Mutations in a minibinder against a DUF2262 domain-containing protein

The target was a DUF2262 domain-containing protein from Eubacteriales.

Target sequence: MYKVNIKNKDDYYTIINYLFKICDRFKVVNMYEDIKNIGKVKFTDELMAFCIGEEKVKKWPGMVKAPKSIIRTYLCNKKTLKLFKEYKKFFEYRVEDNTGYYDTFGCNGQIDISFYNNDACVLYTVGHEGLCISGDIELEIILNKNNIDFEKWF

Starting binder sequence: MTEKERILNELKRLQEEVSRIFFDMEDRVVRRIEEEGDSEELVRELLRIIRLHGRVDRRIRRAMFAVKAL

This is the structural model for those sequences.
């Protein structure tokens, strides 16, 4: 497993283009979706029309013991690709009141995203930790080719 | 069991305990929001706890990574 260090929009677009080329679906957890002033996020609102399923879960990629949450499944297609390309990276690091944190696509809560080629998780994020994790061999080759920074993780 | 494995196991137990503590704190604020509505004060409190949880988790994972690299 390795952690991807996305520095700029070109790194992000390279990764997103690869994911949408090989993955058929992605899943999203928004842990605080029911809290209006935290959970109402442009990204997840725009995804609602593309949802193909939802499930109550207590664990997902990068999270092993969490409160019951809803994980939603979406298709990887041209329309959802466009939504991901409205952003320049998964996380922005911010500092407020001497506390550093990551937001995911403008959400200060916790949004976790995972991408699948059939049953295989190719890449996942851990929002509140600012982690972008993969074990995919072909992606690693692409990262090297494009000089995208990554480091051993685990 | 090696000392490295023992330390990694203790860090995993710490991470689980930290998650339980922070999720309980977050849940208490969420319940207040459900009962009282979304006040600016309650939303700020929830965000503060979420951010502290993330900060502590990042430090624990850095420690686990450092131990694995020994």
């Amino acid at each position: 497993m390795y952690k991807v260090n996305i520095k700029n929009k070109d790194d992000y677009y390279t990764i997103i283009n690869y994911l949408f080329k090989i993955c058929d679906r992605f899943k999203v957890v928004n842990m605080y979706e029911d809290i209006k002033n935290i959970g109402k996020v442009k990204f997840t609102d725009e995804l609602m029309a593309f949802c193909i399923g939802e499930e109550k879960v207590k664990k997902w990629p990068g999270m092993v013991k969490a409160p019951k949450s809803i994980i939603r499944t979406y298709l990887c297609n041209k329309k959802t690709l466009k939504l991901f390309k409205e952003y320049k990276k998964f996380f922005e690091y911010r500092v407020e009141d001497n506390t550093g944190y990551y937001d995911t696509f403008g959400c200060n809560g916790q949004i976790d995203i995972s991408f699948y080629n059939n049953d295989a998780c190719v890449l996942y994020t851990v929002g509140h930790e600012g982690l972008c994790i993969s074990g995919d061999i072909e992606l690693e080759i692409i990262l090297n080719k494009n000089n995208i920074d990554f480091e051993k993780w685990f | 069991m090696t000392e490295k494995e023992r330390i990694l196991n203790e860090l995993k137990r710490l991470q689980e305990e930290v998650s339980r503590i922070f999720f309980d704190m977050e849940d208490r604020v969420v319940r207040r929001i459900e009962e009282e509505g979304d006040s600016e004060e309650l939303v700020r409190e929830l965000l503060r706890i979420i951010r502290l949880h993330g900060r502590v988790d990042r430090r624990i994972r850095r420690a686990m990574f450092a131990v694995k690299a020994l």

All structures and effects on binding below are a model's predictions, presumably reasonable guesses but not measurements.

1. The first candidate carried R61I, in the binder's second helix, where the arginine had formed a salt bridge with target E129 and lain against L131 and W153. Were the binder to take on this mutation, the predicted result would be essentially no change in binding. Isoleucine still touched target E129 and W153, suggesting that a compact nonpolar side chain could stand in for the charge pair. The starting design remained the current lead.

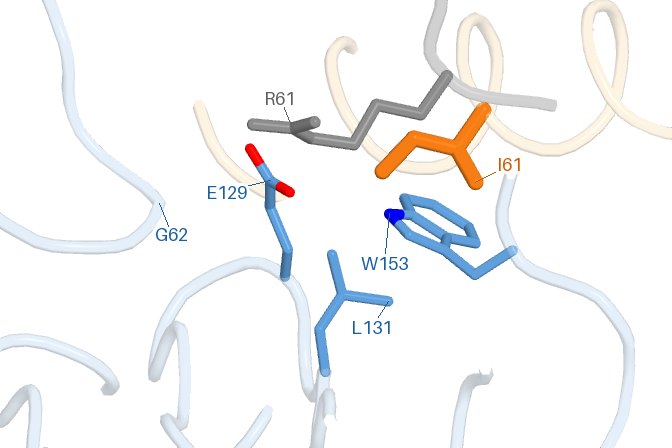
R61I beside target E129, L131 and W153, with the old side chain in gray, the new one in orange and target residues in blue. Dashes in these pictures mark polar contacts in a single prediction; the description keeps to bonds found in a majority of the models.

2. R61K exchanged the same arginine, with its contacts to target E129, L131 and W153, for another positive residue. Per the model, it probably did not alter affinity, and it was not kept. Lysine held the salt bridge but let go of L131 and W153. Elsewhere, binder R51 gained a hydrogen bond to target N108 and binder R58 shifted its contacts, so small gains and losses may have cancelled.

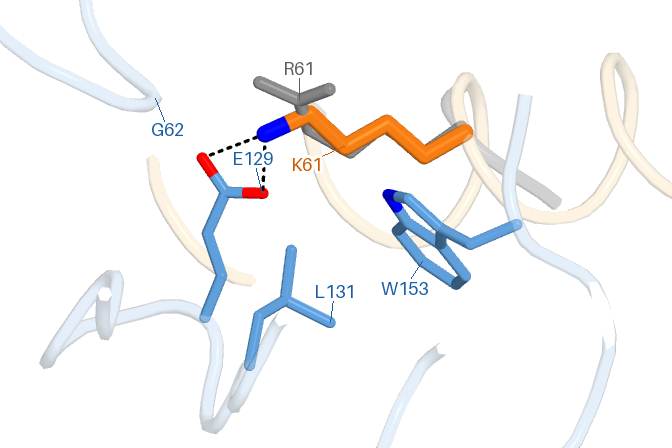
R61K with target E129, L131 and W153.

3. K68I changed a lysine near the end of the second helix that had rested on target F154. Per the model, it probably left recognition of the target intact, so the current lead stood. Isoleucine met the same ring, a contact that apparently did not need a positive charge.

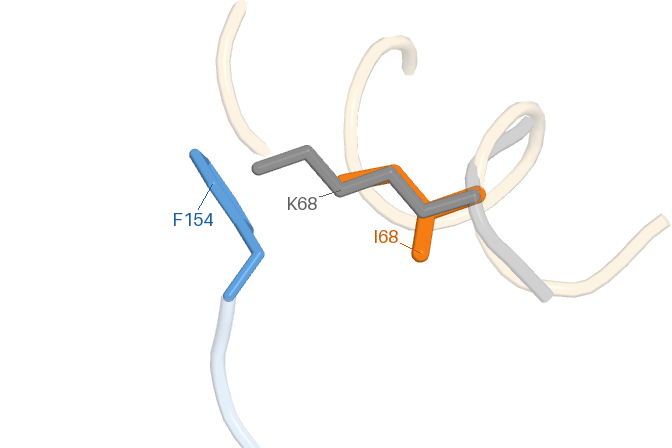
K68I next to target F154.

4. H53S shortened a second-helix histidine that had only grazed target H128. The mutation was predicted to be unfavorable for binding and was dropped. The model could not place this binder reliably. So light an original contact does not explain the loss, although the ring may have filled space that serine could not.

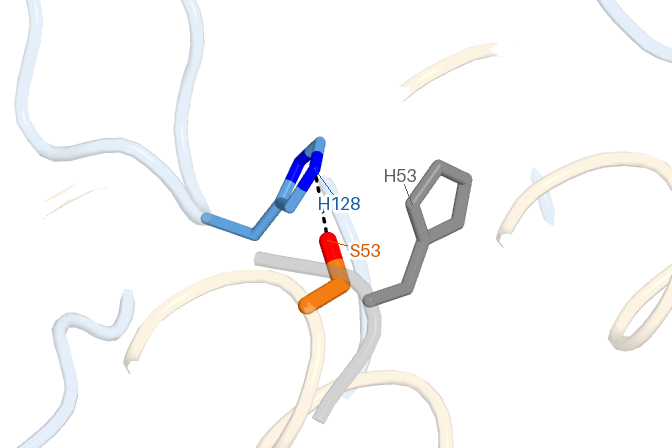
H53S near target H128.

5. R51M replaced a second-helix arginine that had formed a salt bridge with target E96 and both hydrogen-bonded to and leaned on Y101. Had the binder taken it on, the expected result would have been a large loss of binding, and it was discarded. No dependable binding arrangement emerged. Methionine is long and flexible but has neither the charge nor the hydrogen-bond donors, which suggests that these polar interactions anchored the helix.

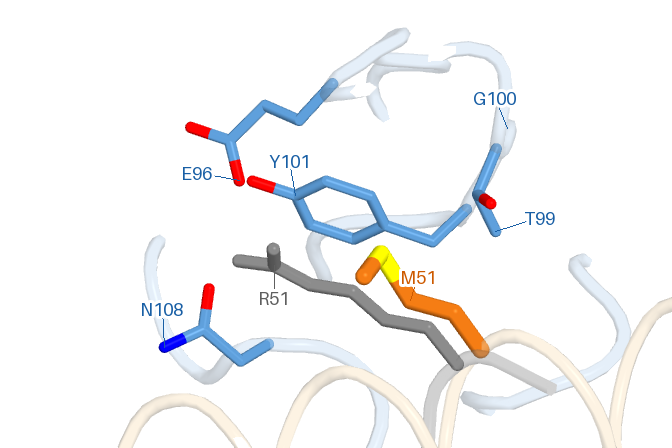
R51M with target E96, Y101 and N108.

6. D38E lengthened an acidic residue in the loop between the binder's helices, where aspartate had hydrogen-bonded to the backbone of target K36. Per the model, it probably boosted affinity, and this candidate became the current lead. Glutamate kept that bond, added hydrogen bonds to the backbone and side chain of target N37, and settled against I35 and K36. The extra methylene likely supplied the reach to follow this target loop.

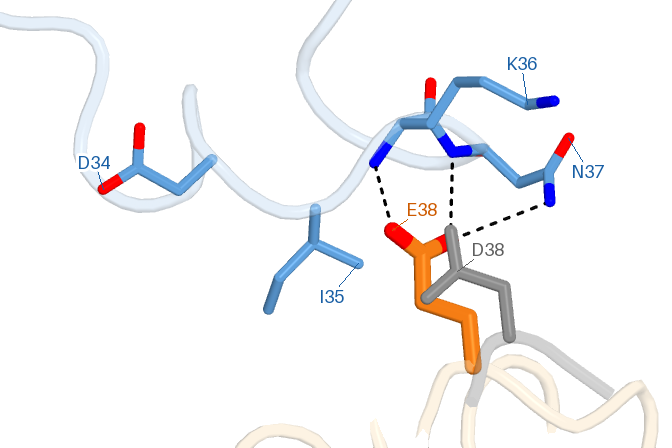
D38E alongside target I35, K36 and N37.

7. R58N altered a second-helix arginine that had hydrogen-bonded to the target backbone at G100 and H128 while lying against Y102 and E129. Per the model, it probably impaired recognition, and it was not carried forward. Asparagine merely brushed target E129 and L131. Binder R51 also lost its hydrogen bond to target Y101, and binder R61 its contact with target L131. The new side chain was presumably too short to reach the backbone.

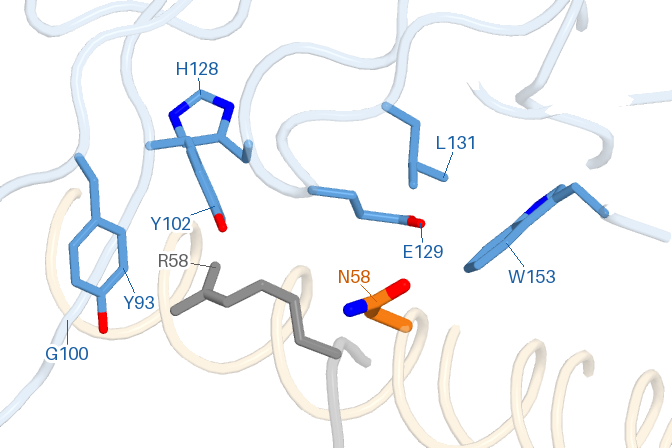
R58N among target G100, Y102, H128, E129 and L131.

8. L47F put an aromatic ring in place of a second-helix leucine that had sat against target I38 and N108. It was computed to be strongly unfavorable for binding, leaving the current lead unchanged. The model found no convincing placement for the candidate. Both residues are hydrophobic, so size or shape was the likelier problem.

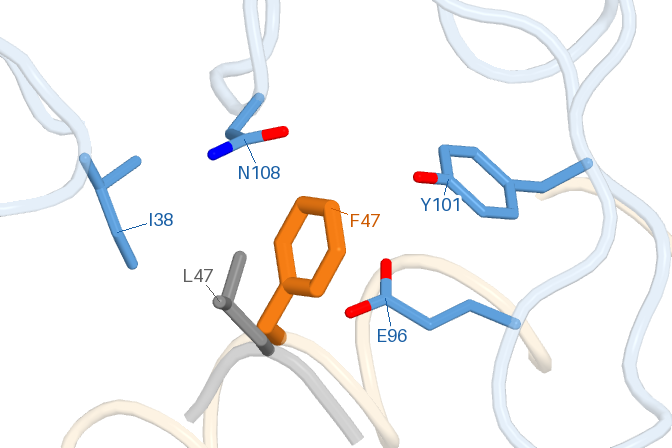
L47F with target I38, E96, Y101 and N108.

9. D27M changed a first-helix aspartate that had made no consistent contact with the target. With the binder taking on this mutation, the predicted result was an improvement in binding, and it joined D38E in the current lead. Methionine reached target Y32 and P67. Tyrosine and proline rings offer nonpolar surfaces, which a flexible hydrophobic chain probably covered better than a short carboxylate could.

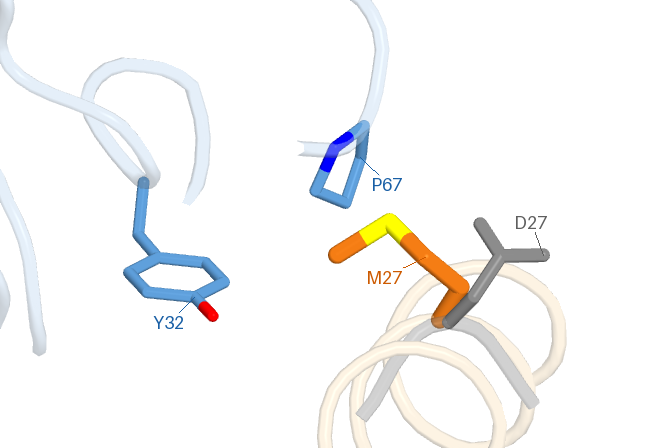
D27M beside target Y32 and P67.

10. K68T returned to the lysine that, in the current lead, touched target F154 and hydrogen-bonded to its backbone. Per the model, the mutation probably left affinity where it was, and it was not adopted. Threonine made only glancing contact with F154. Together with K68I, this suggested that the position contributed little.

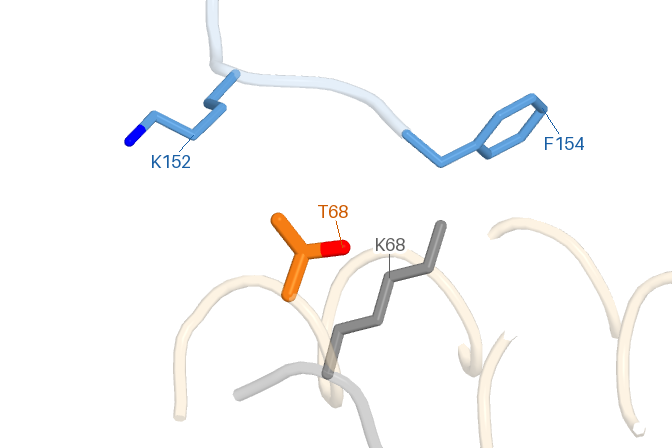
K68T near target K152 and F154.

11. I50S placed a small polar residue in the second helix, where isoleucine had pressed against target Y32. Per the model, it probably impaired recognition severely, and isoleucine stayed. Serine hydrogen-bonded to target Q110 instead. Some contacts formed elsewhere, but binder V30 left target I35, and binder D57 and R58 lost hydrogen bonds to target H128 and G100, respectively. Removing nonpolar bulk beside Y32 seems to have unsettled the wider interface.

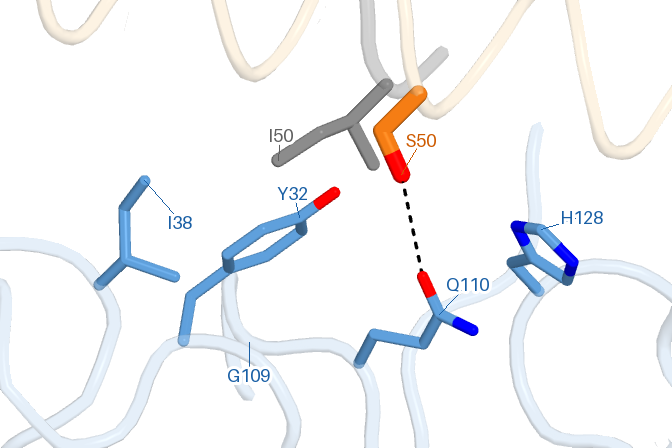
I50S with target Y32, G109 and Q110.

12. This candidate combined L46F, D57N and K68G, all in the second helix. Binder L46 had touched target Y32 and I38, binder D57 had hydrogen-bonded to target H128 and lain against it and E129, and binder K68 had contacted target F154. The set was predicted to be very unfavorable for binding and was dropped. Phenylalanine added contact with target I35, asparagine retained only E129, and glycine made no lasting contact. Binder M27 and V30 came away from target Y32 and I35, respectively, which could reflect crowding by the ring, but no single mutation could be blamed.

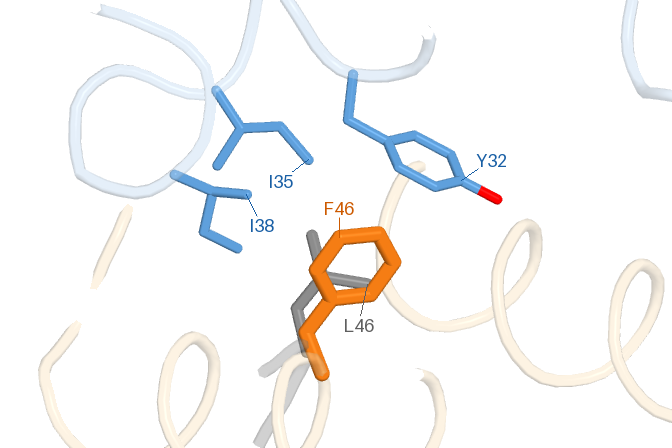
L46F among target Y32, I35 and I38.

13. D57L replaced the aspartate that hydrogen-bonded to target H128 but also sat close to the like charge of target E129. Were the binder to adopt it, no real change in binding would be expected, and the current lead was retained. Leucine touched E129 and gave up H128, while binder E38 gained contact with target N37. Relief from charge repulsion may have offset the lost hydrogen bond.

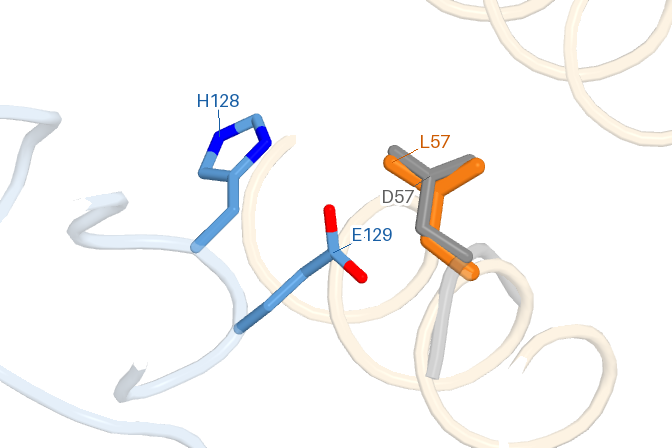
D57L next to target H128 and E129.

14. R61F replaced the arginine that, in the current lead, paired with target E129 and rested on W153. Per the model, it probably lowered affinity, and it was set aside. Phenylalanine contacted target L131 and W153 but not E129, and binder R51 gained a hydrogen bond to target N108. Since R61I had shed the salt bridge harmlessly in the starting design, the ring's shape or the complete loss of E129 contact seemed a likelier cause than charge alone.

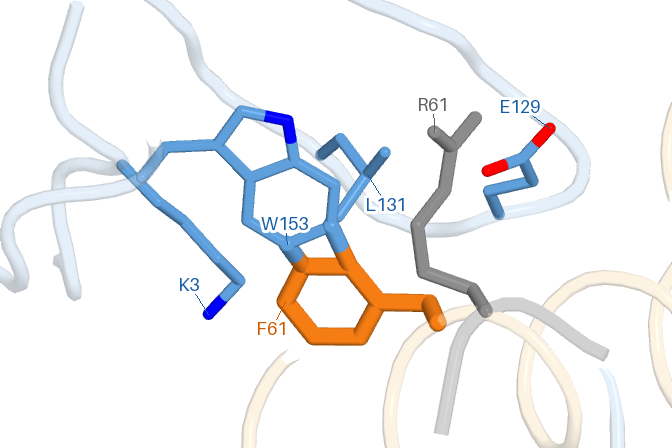
R61F with target E129, L131 and W153.

15. F65L trimmed a phenylalanine late in the second helix that had lain against target W153. Per the model, recognition probably stayed intact, and the current lead did not change. Leucine also reached W153, so hydrophobic contact apparently sufficed without an aromatic ring.

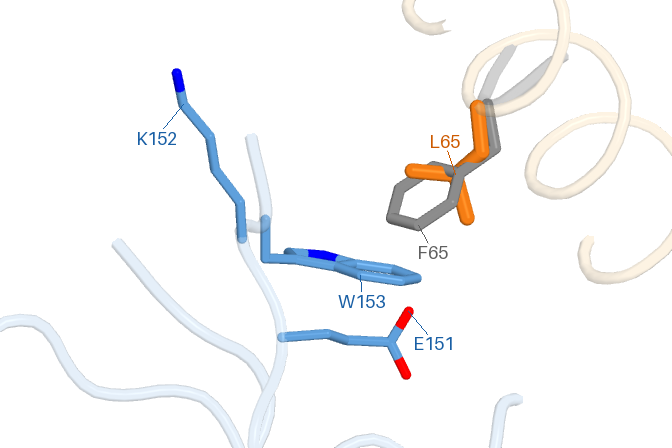
F65L beside target E151, K152 and W153.

16. F23W, E38Y and L46D came together. In the first helix, binder F23 had nestled among target M31, M63, A66 and P67. Binder E38 had held the target loop from I35 to N37, and binder L46 had touched target Y32 and I38. The combination was modelled as highly unfavorable for binding and was rejected. No trustworthy complex was obtained. An oversized ring, lost loop hydrogen bonds or a charge against nonpolar surface could each have contributed.

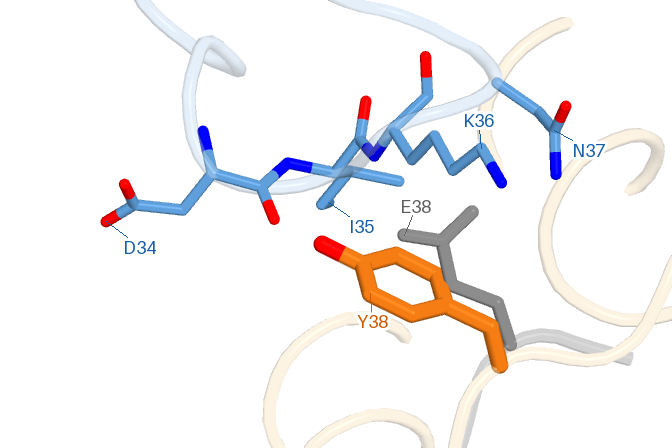
E38Y near target I35, K36 and N37, with the candidate laid onto the earlier design's pose.

17. This candidate carried Q15H, D57K and R61I. Binder Q15, in the first helix, had lacked a stable target contact, while D57 had engaged target H128 and sat beside E129, and binder R61 had met target E129 and W153. When the binder took on all three, the predicted result was improved binding, making this the current lead. H15 hydrogen-bonded to target E129, K57 formed a salt bridge with it while keeping the hydrogen bond to target H128, and I61 covered target E129, L131 and W153. Binder L8 and M64 also reached target F154, and binder I50 reached target G109. Better complementarity around E129 was a plausible reason, but only R61I had been tried alone, with a neutral prediction, so the credit belonged to the set.

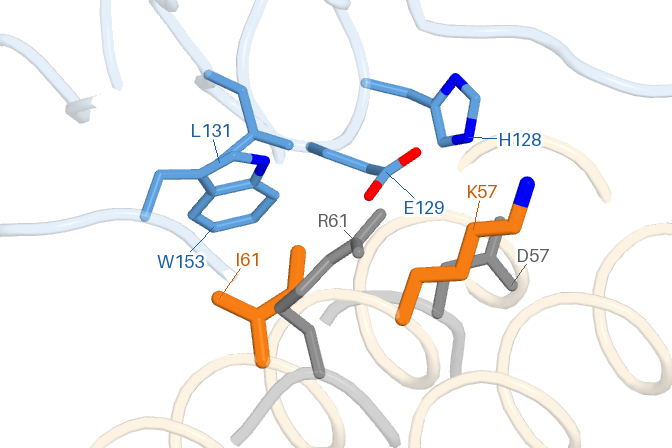
R61I and D57K with target H128, E129, L131 and W153.

18. F23L, I33P and I61K changed three nonpolar binder residues. F23 had contacted target M31, M63, A66 and P67; I33, late in the first helix, had touched target I35; and I61 had covered target E129, L131 and W153. Per the model, the trio probably lowered affinity sharply, and it was not kept. The binder's placement was too uncertain to read contacts from. Proline may have disrupted the helix, leucine may have underfilled its site, or lysine may have been repelled by binder K57, but these effects were not separated.

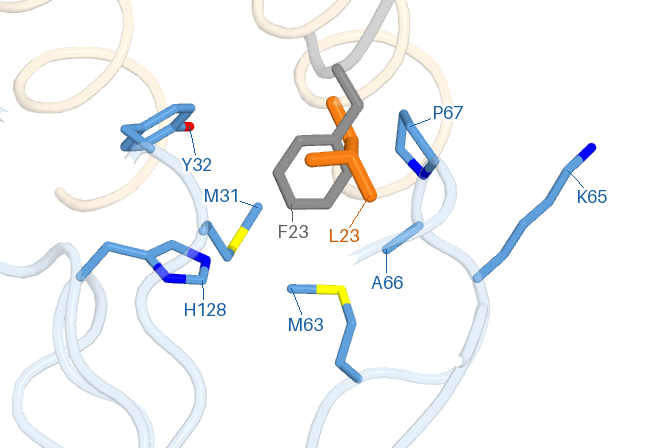
F23L among target M31, M63, A66 and P67.

The best design overall was candidate 17, which carried Q15H, D27M, D38E, D57K and R61I. It was predicted to bind far better than the start, with a confidently modelled interface.

Final binder sequence: MTEKERILNELKRLHEEVSRIFFDMEMRVVRRIEEEGESEELVRELLRIIRLHGRVKRRIIRAMFAVKAL

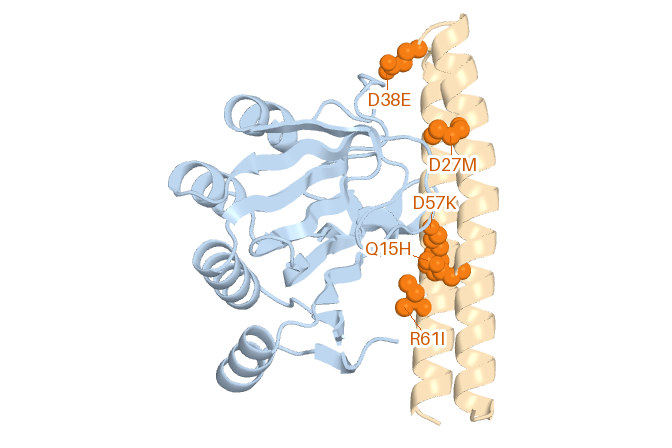
The whole final complex, with the target in pale blue, the binder in pale orange and side chains that differ from the start as orange spheres.

The predictions favored hydrophobic side chains facing the target loops around Y32, I35, I38 and P67. On the binder, that meant methionine at 27, leucine at 47 and isoleucine at 50. Binder F23, I33 and L46 belonged to the same surface, though they were only changed in combinations. The favored polar side chains were long ones: glutamate at 38 for target K36 and N37, arginine at 51 for target E96 and Y101, and arginine at 58 for the target backbone at G100 and H128. Around target H128 and E129, the model preferred keeping binder H53 and introducing H15, K57 and I61 together. Binder position 65 tolerated leucine, and 68 tolerated isoleucine or threonine.

The predictions argued against serine at binder positions 50 and 53, phenylalanine at 47 and 61, and replacements that sacrificed the charge or reach of R51 and R58. A charge at 46 and a proline at 33 also looked best avoided, on the weaker evidence of combined mutations.